# Mutating a nanobody against a DUF1579 domain-containing protein

The target is a DUF1579 domain-containing protein from Pseudomonadota.

Target sequence: MKLLGFLEGRWSGTAPDGSIFYEAYDRPDAFTLRSRRYKDARFAEETDGSVVSLKNGQITSTWGKYVWRATGVSDGFASFEPVNAPSAFAWRRIDADTVEVTQKWTDEKGLVQSYALELRRVR

Starting nanobody, numbered sequentially along its chain: QVQLVESGGGLVQAGGSLRLSCAASGFTLSDFTTAWYRQAPGKEREWVAAISSSDGTIKYADSVKGRFTISRDNAKNTVYLQMNSLKPEDTAVYYCYVFRYFAYWGQGTQVTVSA

Predicted starting complex, target first:
Amino acid sequence: MKLLGFLEGRWSGTAPDGSIFYEAYDRPDAFTLRSRRYKDARFAEETDGSVVSLKNGQITSTWGKYVWRATGVSDGFASFEPVNAPSAFAWRRIDADTVEVTQKWTDEKGLVQSYALELRRVR
Amino acid sequence: QVQLVESGGGLVQAGGSLRLSCAASGFTLSDFTTAWYRQAPGKEREWVAAISSSDGTIKYADSVKGRFTISRDNAKNTVYLQMNSLKPEDTAVYYCYVFRYFAYWGQGTQVTVSA
């Protein structure tokens, strides 16, 4: 879980529709990375969140009823396969203020598709 | 198996209407922001319309405002795009996708608008 420390802090990103979203990450303990999404740049009104946890040697991410299992964790990188969610995702540190989030899935024709966005740190 | 399948495309004359459907299986559409995206030949993909998971907020690209309507039927796990007053420049492959901070697209459905 220490290797996920690069995600800690406050971030903004741009959704595919051009809207701006806000997320904050913290580590309430050595086994947990918690994300919370916020309504706006004040980071005062939380809308939802997710939890990455280490339990029984397994790292999982949970958002509502959706669960992912980690497939790799290294310095500045973490990747997850879906258990019951529509896509796999990964975080990759680009620099101290920028993280790339990628998603991958297999479409109905069996082709691998991907999408990427950047989280920008909010100081 | 997780799937997102678009349907309802076809050939239509300018000024006509089409209704696209985006049906999900293996997950609940209303847990995600669902949106329509289009790509014309030789152009980059363009966002068209979205309906938010949290409060149902609807947004449209300026090029389609007043002509297109996005809606969601949670009982059918389906999102629709009603396209009215179609123009030749609306000709594209239309994709639905779901987004929270990750995206998942269907295979697309072709819409062709003849002059």
């Amino acid at each position: 879980m220490k290797l996920l420390g690069f995600l800690e802090g406050r971030w903004s990103g741009t959704a595919p529709d051009g809207s701006i979203f806000y997320e904050a990450y913290d580590r309430p303990d050595a086994f947990t990375l918690r994300s919370r999404r916020y309504k706006d740049a004040r980071f005062a009104e939380e809308t939802d969140g997710s939890v990455v946890s280490l339990k029984n040697g397994q790292i999982t991410s949970t958002w509502g009823k959706y669960v992912w299992r980690a497939t790799g964790v290294s310095d500045g990188f973490a990747s997850f396969e879906p258990v019951n969610a529509p896509s796999a995702f990964a975080w990759r540190r680009i620099d101290a203020d920028t993280v790339e989030v990628t998603q991958k899935w297999t479409d109905e024709k069996g082709l691998v598709q991907s999408y990427a966005l950047e989280l920008r740190r909010v100081r | 198996q997780v799937q997102l399948v678009e349907s309802g495309g076809g050939l239509v004359q300018a000024g006509g209407s089409l209704r696209l459907s985006c049906a999900a299986s293996g997950f609940t559409l209303s847990d995600f922001t669902t949106a329509w995206y289009r790509q014309a030949p030789g152009k980059e993909r363009e966002w068209v319309a979205a309906i938010s998971s949290s409060d149902g907020t609807i947004k449209y690209a300026d090029s389609v405002k007043g002509r297109f309507t996005i809606s969601r039927d949670n009982a059918k796990n389906t999102v629709y795009l009603q396209m009215n007053s179609l123009k030749p420049e609306d000709t594209a492959v239309y994709y639905c996708y779901v987004f929270r901070y990750f995206a998942y697209w269907g295979q697309g459905t072709q819409v062709t608008v003849s002059a």

All structures and outcomes here are computed predictions that have not been checked by measurement.

1. Q: Would Y97V+F102H leave the nanobody binding the target any differently from the incumbent, which is at first the starting design? A: No, essentially no differently, by prediction. In CDR3, the short V97 only grazes target P16, which the tyrosine rested against. H102 keeps the phenylalanine's contact with target W68 but trades target P86 for F89, and binder Y101 loses its backbone hydrogen bond to target Q103. The original rings appear replaceable, but neither mutation is kept.

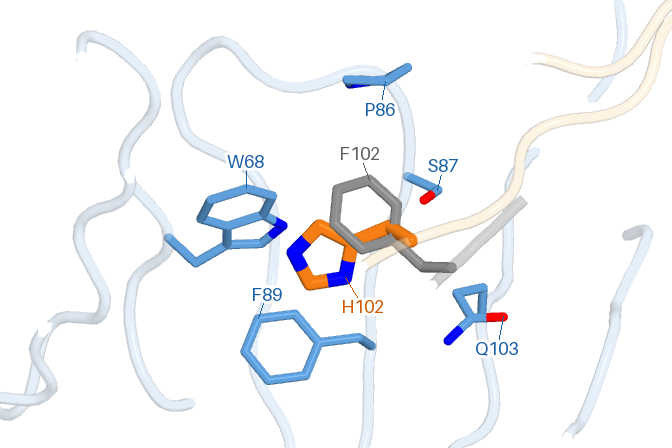
F102H near target W68, P86 and F89, with the old side chain gray, the new one orange and target residues blue. These views use one predicted model apiece and draw its polar contacts as dashes; some don't hold up in repeat predictions, and the text doesn't count them.

2. Q: What's the verdict on T34N? A: Neutral, with predicted binding unchanged. Neither threonine nor asparagine at this CDR1 position touches the target steadily, which probably explains the tolerance. Binder Y101 picks up a contact with target G49, but the incumbent stays.

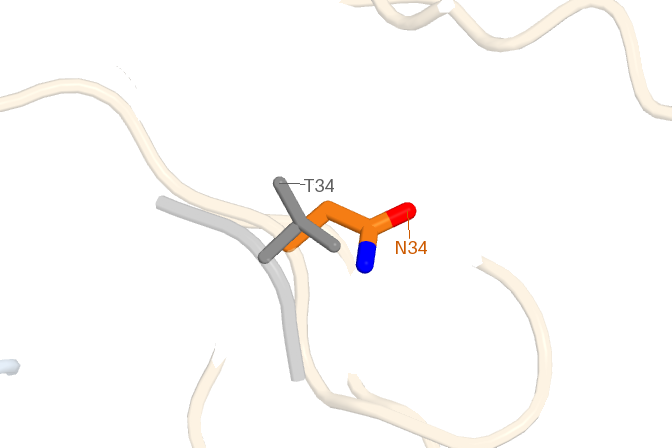
T34N, with no target residue close enough to draw.

3. Q: Is the D31L design likely to gain or lose affinity for the target? A: It is likely to lose affinity. In CDR1, D31 lies against target Y66 and hydrogen-bonds to it. A leucine side chain cannot make that bond, a plausible cause, although the mutant cannot be placed reliably enough to check. The mutation is dropped.

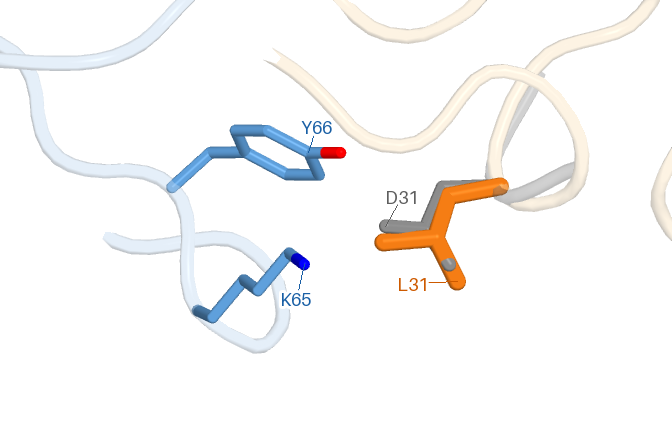
D31L laid onto the earlier design's pose, beside target K65 and Y66.

4. Q: Will the target be bound less tightly after F99N+R100L? A: Yes, less tightly, according to the prediction. In the incumbent's CDR3, F99 covers a hydrophobic patch of target A15, P16, F21 and L117, while R100 forms a salt bridge with target D48 and leans on target W63. Small, polar asparagine seems ill suited to the patch, and leucine cannot form the bridge. With no dependable model of the complex, either could be responsible, and both are discarded.

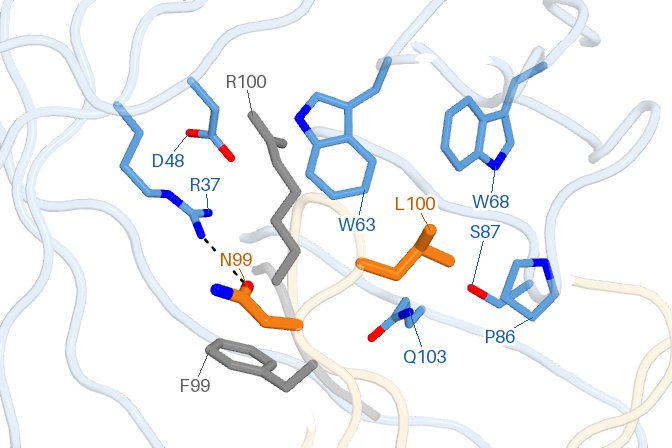
F99N+R100L, with target residues including R37, D48 and W63.

5. Q: How would F32Y change the interaction with the target? A: It is predicted to weaken it. F32 in CDR1 nestles against the rings of target W63 and Y66. An added hydroxyl may be hard to accommodate there without a hydrogen-bond partner, though the mutant's placement is too uncertain to show this. F32 stays.

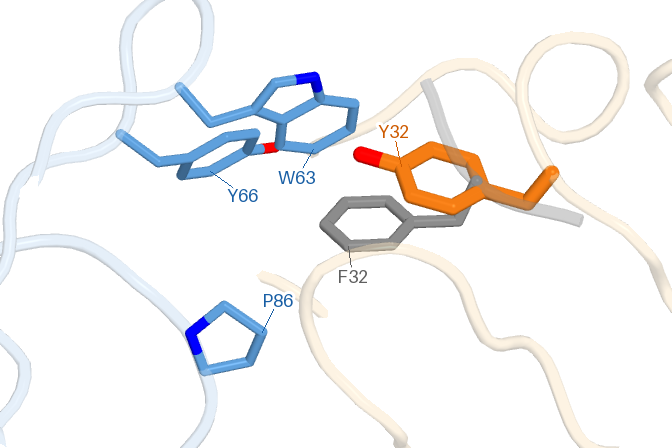
F32Y beside target W63, Y66 and P86.

6. Q: Should I expect F99W+F102L to leave binding intact, or change it? A: Expect it to stay intact. W99 covers the same target patch as F99, while L102 keeps target W68 and P86 and adds A85. Both swaps preserve hydrophobic character, which may be why so little changes. The incumbent stands.

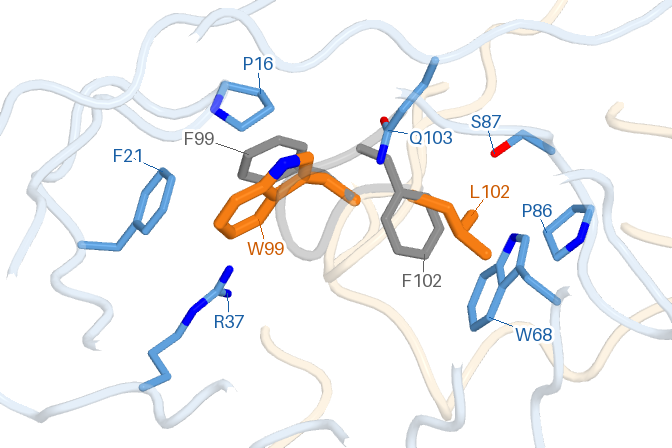
F99W+F102L among target P16, F21, W68 and P86.

7. Q: Would F99Y+Y101R bind the target any differently from the incumbent? A: No, modelled binding is essentially the same. Y99 gains a hydrogen bond to target D17 but leaves target F21 and L117, and binder K59 forms a salt bridge with that same aspartate. In CDR3, R101 keeps the backbone bond to target Q103 and adds a salt bridge to target E23 and a hydrogen bond to target S35. The lost hydrophobic contacts and the nearby positive charge of target R37 may offset these gains. Neither mutation is kept.

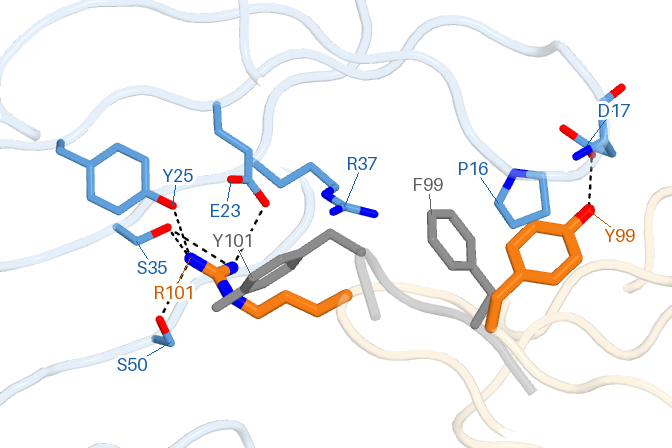
F99Y+Y101R with target P16, D17, E23, S35 and R37.

8. Q: What's the verdict on R100A? A: Neutral, with no change expected in binding. Alanine gives up the salt bridge to target D48 but also removes a positive charge from beside target R37, to which its backbone now hydrogen-bonds. It still touches target W63, and binder Y101 gains contacts with target D48 and G49. These effects plausibly cancel, and the incumbent remains.

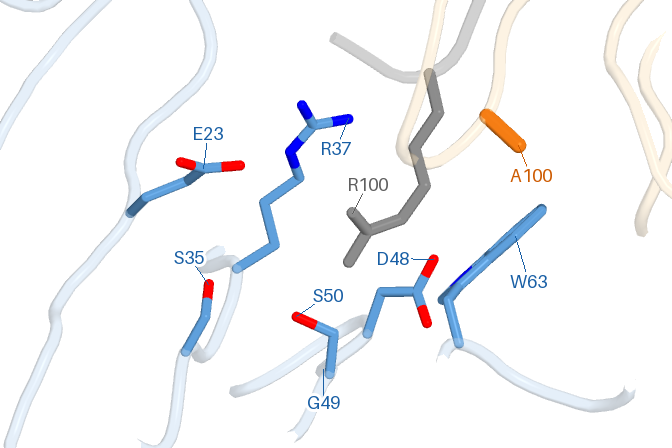
R100A near target R37, D48, G49 and W63.

9. Q: Is D31I+F99W likely to gain or lose affinity? A: It is likely to lose affinity, and it is discarded. No reliable bound arrangement emerges. Isoleucine, like leucine in design 3, cannot reproduce D31's hydrogen bond to target Y66, whereas W99 covered the hydrophobic patch in design 6. Suspicion therefore falls on D31I, although it is not tested alone.

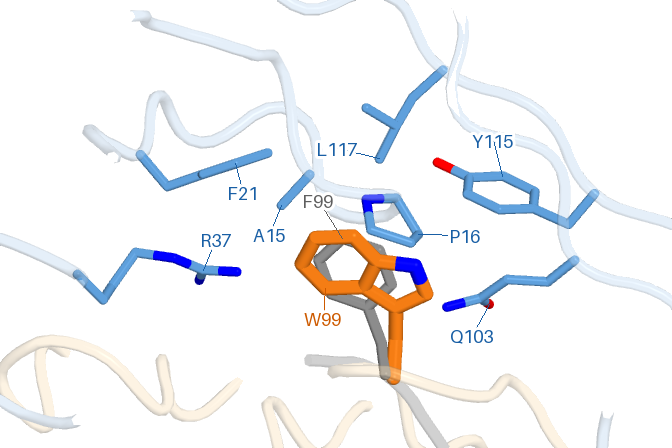
F99W beside target A15, P16, F21 and L117.

10. Q: Will the target be bound less tightly after R100D? A: No, about equally tightly in the prediction. Arginine pairs with target D48 and sits near the like charge of target R37; aspartate reverses this, pairing with R37 and sitting near D48. Contact with target W63 persists. Together with R100A, this suggests that the site has little net preference for charge. R100 stays.

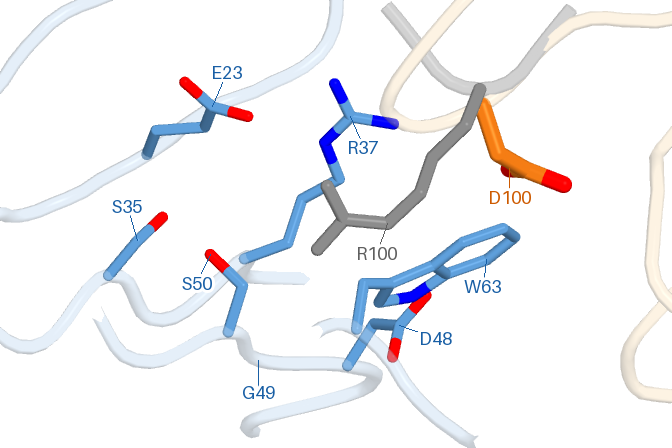
R100D with target R37, D48 and W63.

11. Q: How would F99W+Y104R change the interaction? A: It is predicted to strengthen it. W99 retains the hydrophobic patch. In CDR3, Y104 lay against target P86 and W105; R104 keeps the tryptophan contact and hydrogen-bonds to target S87. Binder Y37 gains a hydrogen bond to target D17, while binder F102 loses target W68. Arginine's long stem and polar tip may suit this mixed surface, but neither mutation is isolated. The pair is carried forward in the new incumbent.

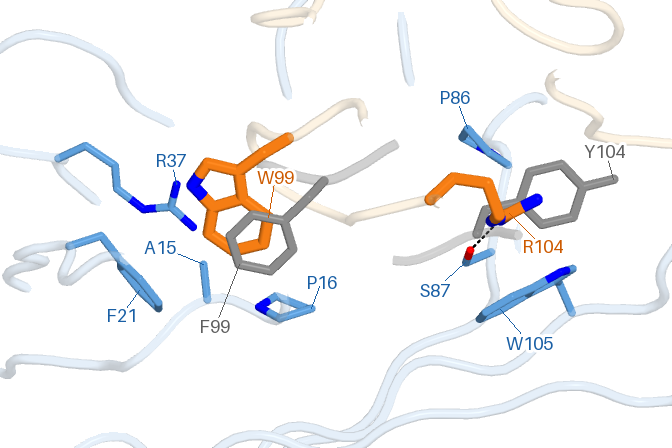
F99W+Y104R with target P16, F21, P86, S87 and W105.

12. Q: Should I expect D31N+Y101W to leave binding intact, or change it? A: Expect a large change for the worse. In this incumbent, D31 has a salt bridge to target K65 as well as its bond to target Y66. Binder Y101 fits against target R37, D48, G49, S50 and W63 and hydrogen-bonds to the G49 backbone. Asparagine removes the charge, and tryptophan adds bulk while removing the hydroxyl. Either might hurt, but the mutant has no trustworthy placement to inspect. Both are dropped.

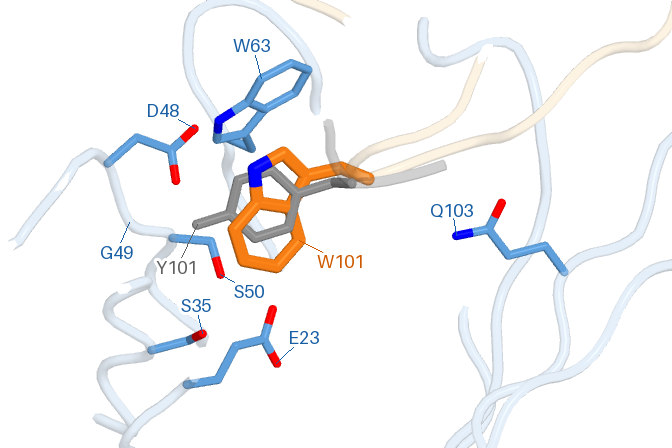
Y101W among target D48, G49, S50, W63 and Q103.

13. Q: Is Y97K+Y101S likely to gain or lose affinity? A: It is likely to lose affinity. Lysine replaces a ring that touches target D17 and hydrogen-bonds to its backbone, and serine is probably too small to fill Y101's site by target G49 and W63. The modelled complex is too uncertain to apportion the loss, and the incumbent holds.

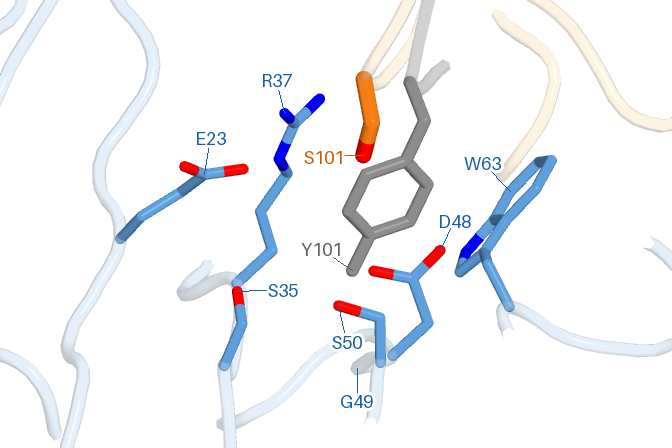
Y101S among target R37, D48, G49, S50 and W63.

14. Q: Would A103T leave the nanobody binding any differently from the incumbent? A: Yes, more weakly, by prediction. In CDR3, A103 touches target P16 and Y115 and bonds to Y115 through its own backbone. T103 still touches Y115, but leaves P16 and hydrogen-bonds to target Q103 instead. Elsewhere, binder Y37 and R100 lose hydrogen bonds to target D17 and R37, respectively. In this setting the branched side chain may cost more in rearrangement than it returns. It is not adopted.

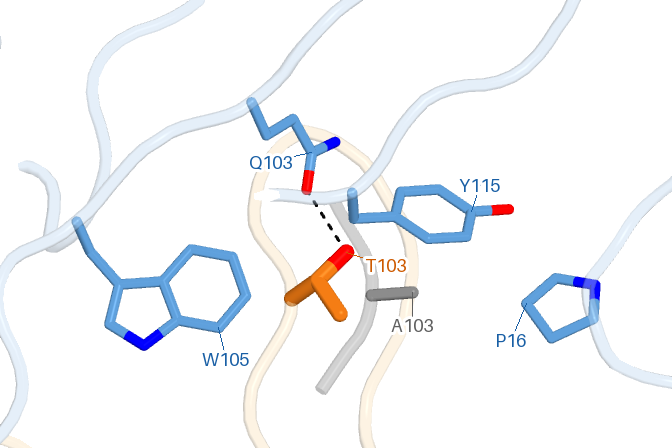
A103T beside target P16, Q103, W105 and Y115.

15. Q: What's the verdict on F32Y+A103F? A: Unfavourable, with weaker predicted binding. Y32 keeps target W63 and Y66 and adds P86, while F103 keeps target P16 and Y115 and reaches Q103 and L117. Binder Y37 shifts from target D17 to P16. These contacts do not readily explain the loss, though F32Y alone was also unfavourable in design 5. Neither is kept.

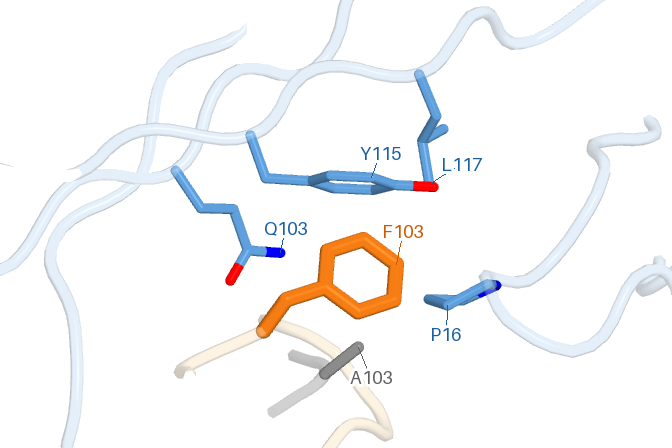
A103F beside target P16, Q103, Y115 and L117.

16. Q: Will the target be bound less tightly after Y97R+F102N? A: No, it is predicted to be bound more tightly. R97 gives up the tyrosine's hold on target D17 and only brushes target P16. Where F102 touched just target P86, N102 fits against target W68, P86 and S87, hydrogen-bonding to both the backbone and side chain of S87. A compact amide may satisfy polar groups that a phenyl ring cannot, although the two mutations' contributions are not separated. Both enter the incumbent.

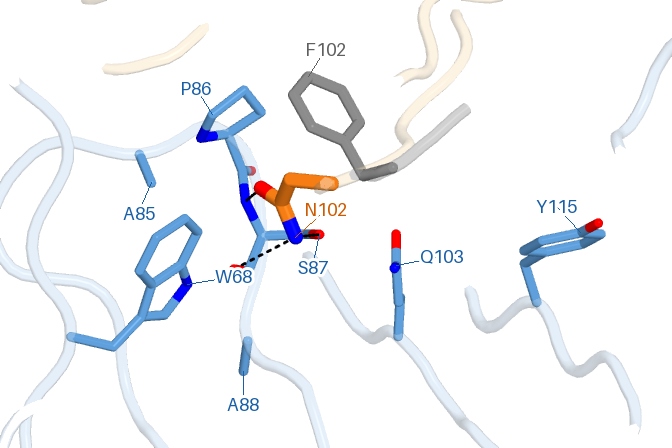
F102N with target W68, P86, S87 and Q103.

17. Q: How would A103T change the interaction in this new incumbent? A: It is predicted to strengthen it. The backbone of A103 now already bonds to target S87 and Q103. Threonine preserves those bonds and the contact with target Y115, and also settles against Q103. Binder R97 gains contacts with target P16 and Y115. Unlike in design 14, the loop seems already positioned to accept the extra bulk, which could explain the opposite outcome. The mutation is carried forward.

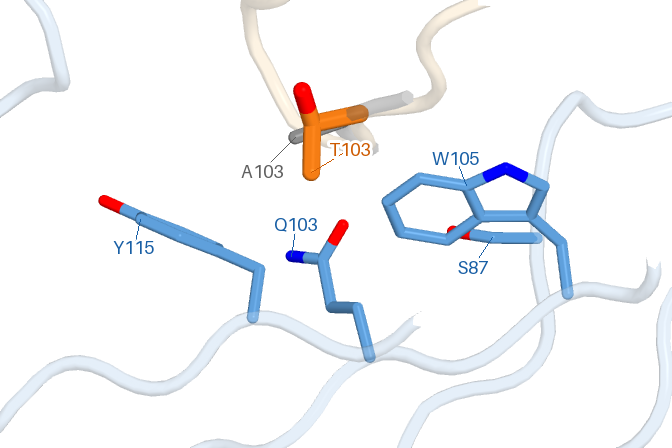
A103T beside target S87, Q103, W105 and Y115.

18. Q: Should I expect T34N+N102W to leave binding intact, or change it? A: Expect it to become much worse. Position 34 still makes no lasting contact. W102 loses the asparagine's hydrogen bonds to target S87 and Q103 and lies against target Y66 and P86, while the nanobody shifts on the target. Since T34N alone was neutral in the starting design, the bulky tryptophan is the likelier cause. Both are discarded.

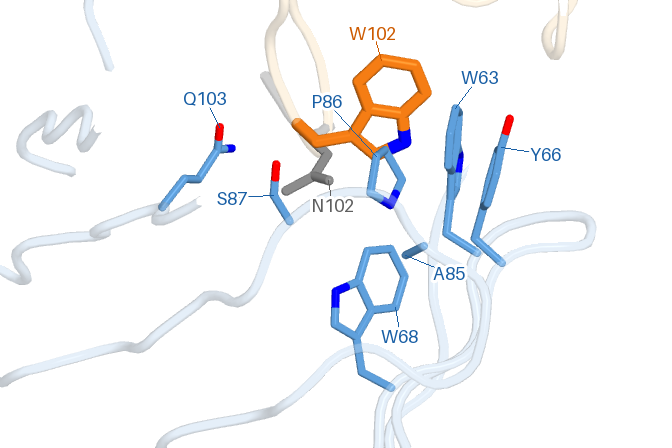
N102W among target Y66, W68, P86, S87 and Q103.

19. Q: Would F32Y+R100L bind any differently from the incumbent? A: Yes, far more weakly in the prediction, with no credible bound arrangement. The pair adds a hydroxyl where F32 meets target W63, Y66 and P86, and removes R100's salt bridge to target D48. F32Y was unfavourable alone, whereas alanine and aspartate were tolerated at 100, so the tyrosine is a natural suspect. Leucine, never tested alone, may also contribute. The incumbent stays.

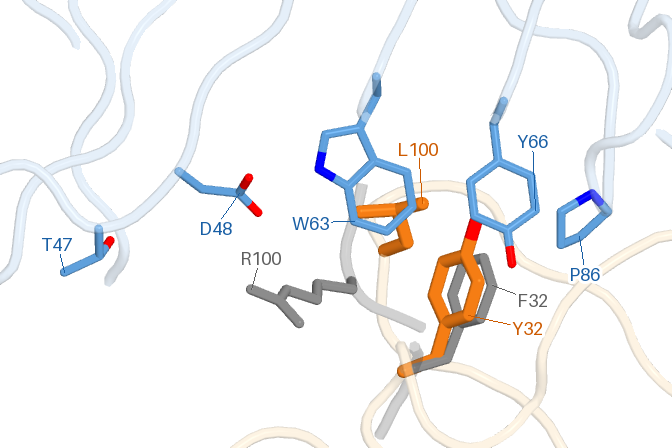
F32Y+R100L laid onto the earlier design's pose, near target D48, W63, Y66 and P86.

The best overall is design 17, which carries Y97R+F99W+F102N+A103T+Y104R. It is predicted to bind far better than the start, and its modelled interface is moderately confident.

Final sequence: QVQLVESGGGLVQAGGSLRLSCAASGFTLSDFTTAWYRQAPGKEREWVAAISSSDGTIKYADSVKGRFTISRDNAKNTVYLQMNSLKPEDTAVYYCRVWRYNTRWGQGTQVTVSA

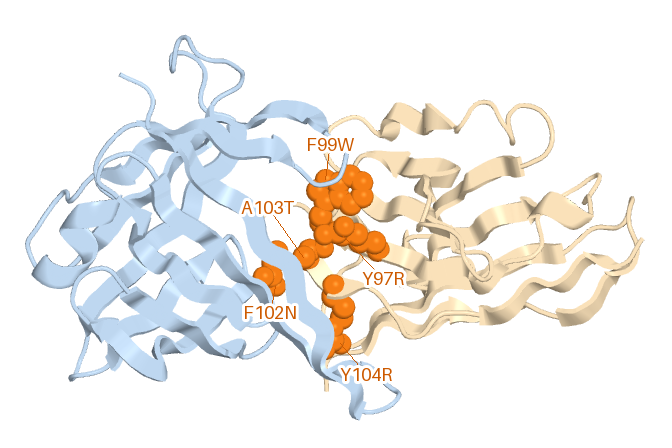
The whole final complex, with the target pale blue, the binder pale orange and side chains that differ from the start as orange spheres.

The predictions favor a binder that holds this target through CDR1 and CDR3. In CDR1 they favor the original residues: F27 and F32 against the target surface formed by W63, Y66 and P86, with T28 and D31 supplying hydrogen bonds to target K65 and Y66. Every design that replaces D31 or puts tyrosine at 32 fares worse.

In CDR3, they favor an aromatic residue at 99 beside target P16, and tyrosine at 101 by target G49 and W63, although arginine there is tolerated alongside F99Y. Charge at 100 seems to matter little. The predicted gains come with a small amide at 102 that bonds to target S87 and Q103, introduced together with R97, and with arginine at 104, introduced together with W99. In the final model, R104 lies along target P86 and W105 and pairs with target E108. Threonine at 103 helps only once R97 and N102 are present, so a rejected mutation can merit another test after its neighbours change.

The predictions also argue against asparagine at 99, leucine at 100, serine or tryptophan at 101, tryptophan at 102 and phenylalanine at 103, though each of these is seen only alongside another mutation.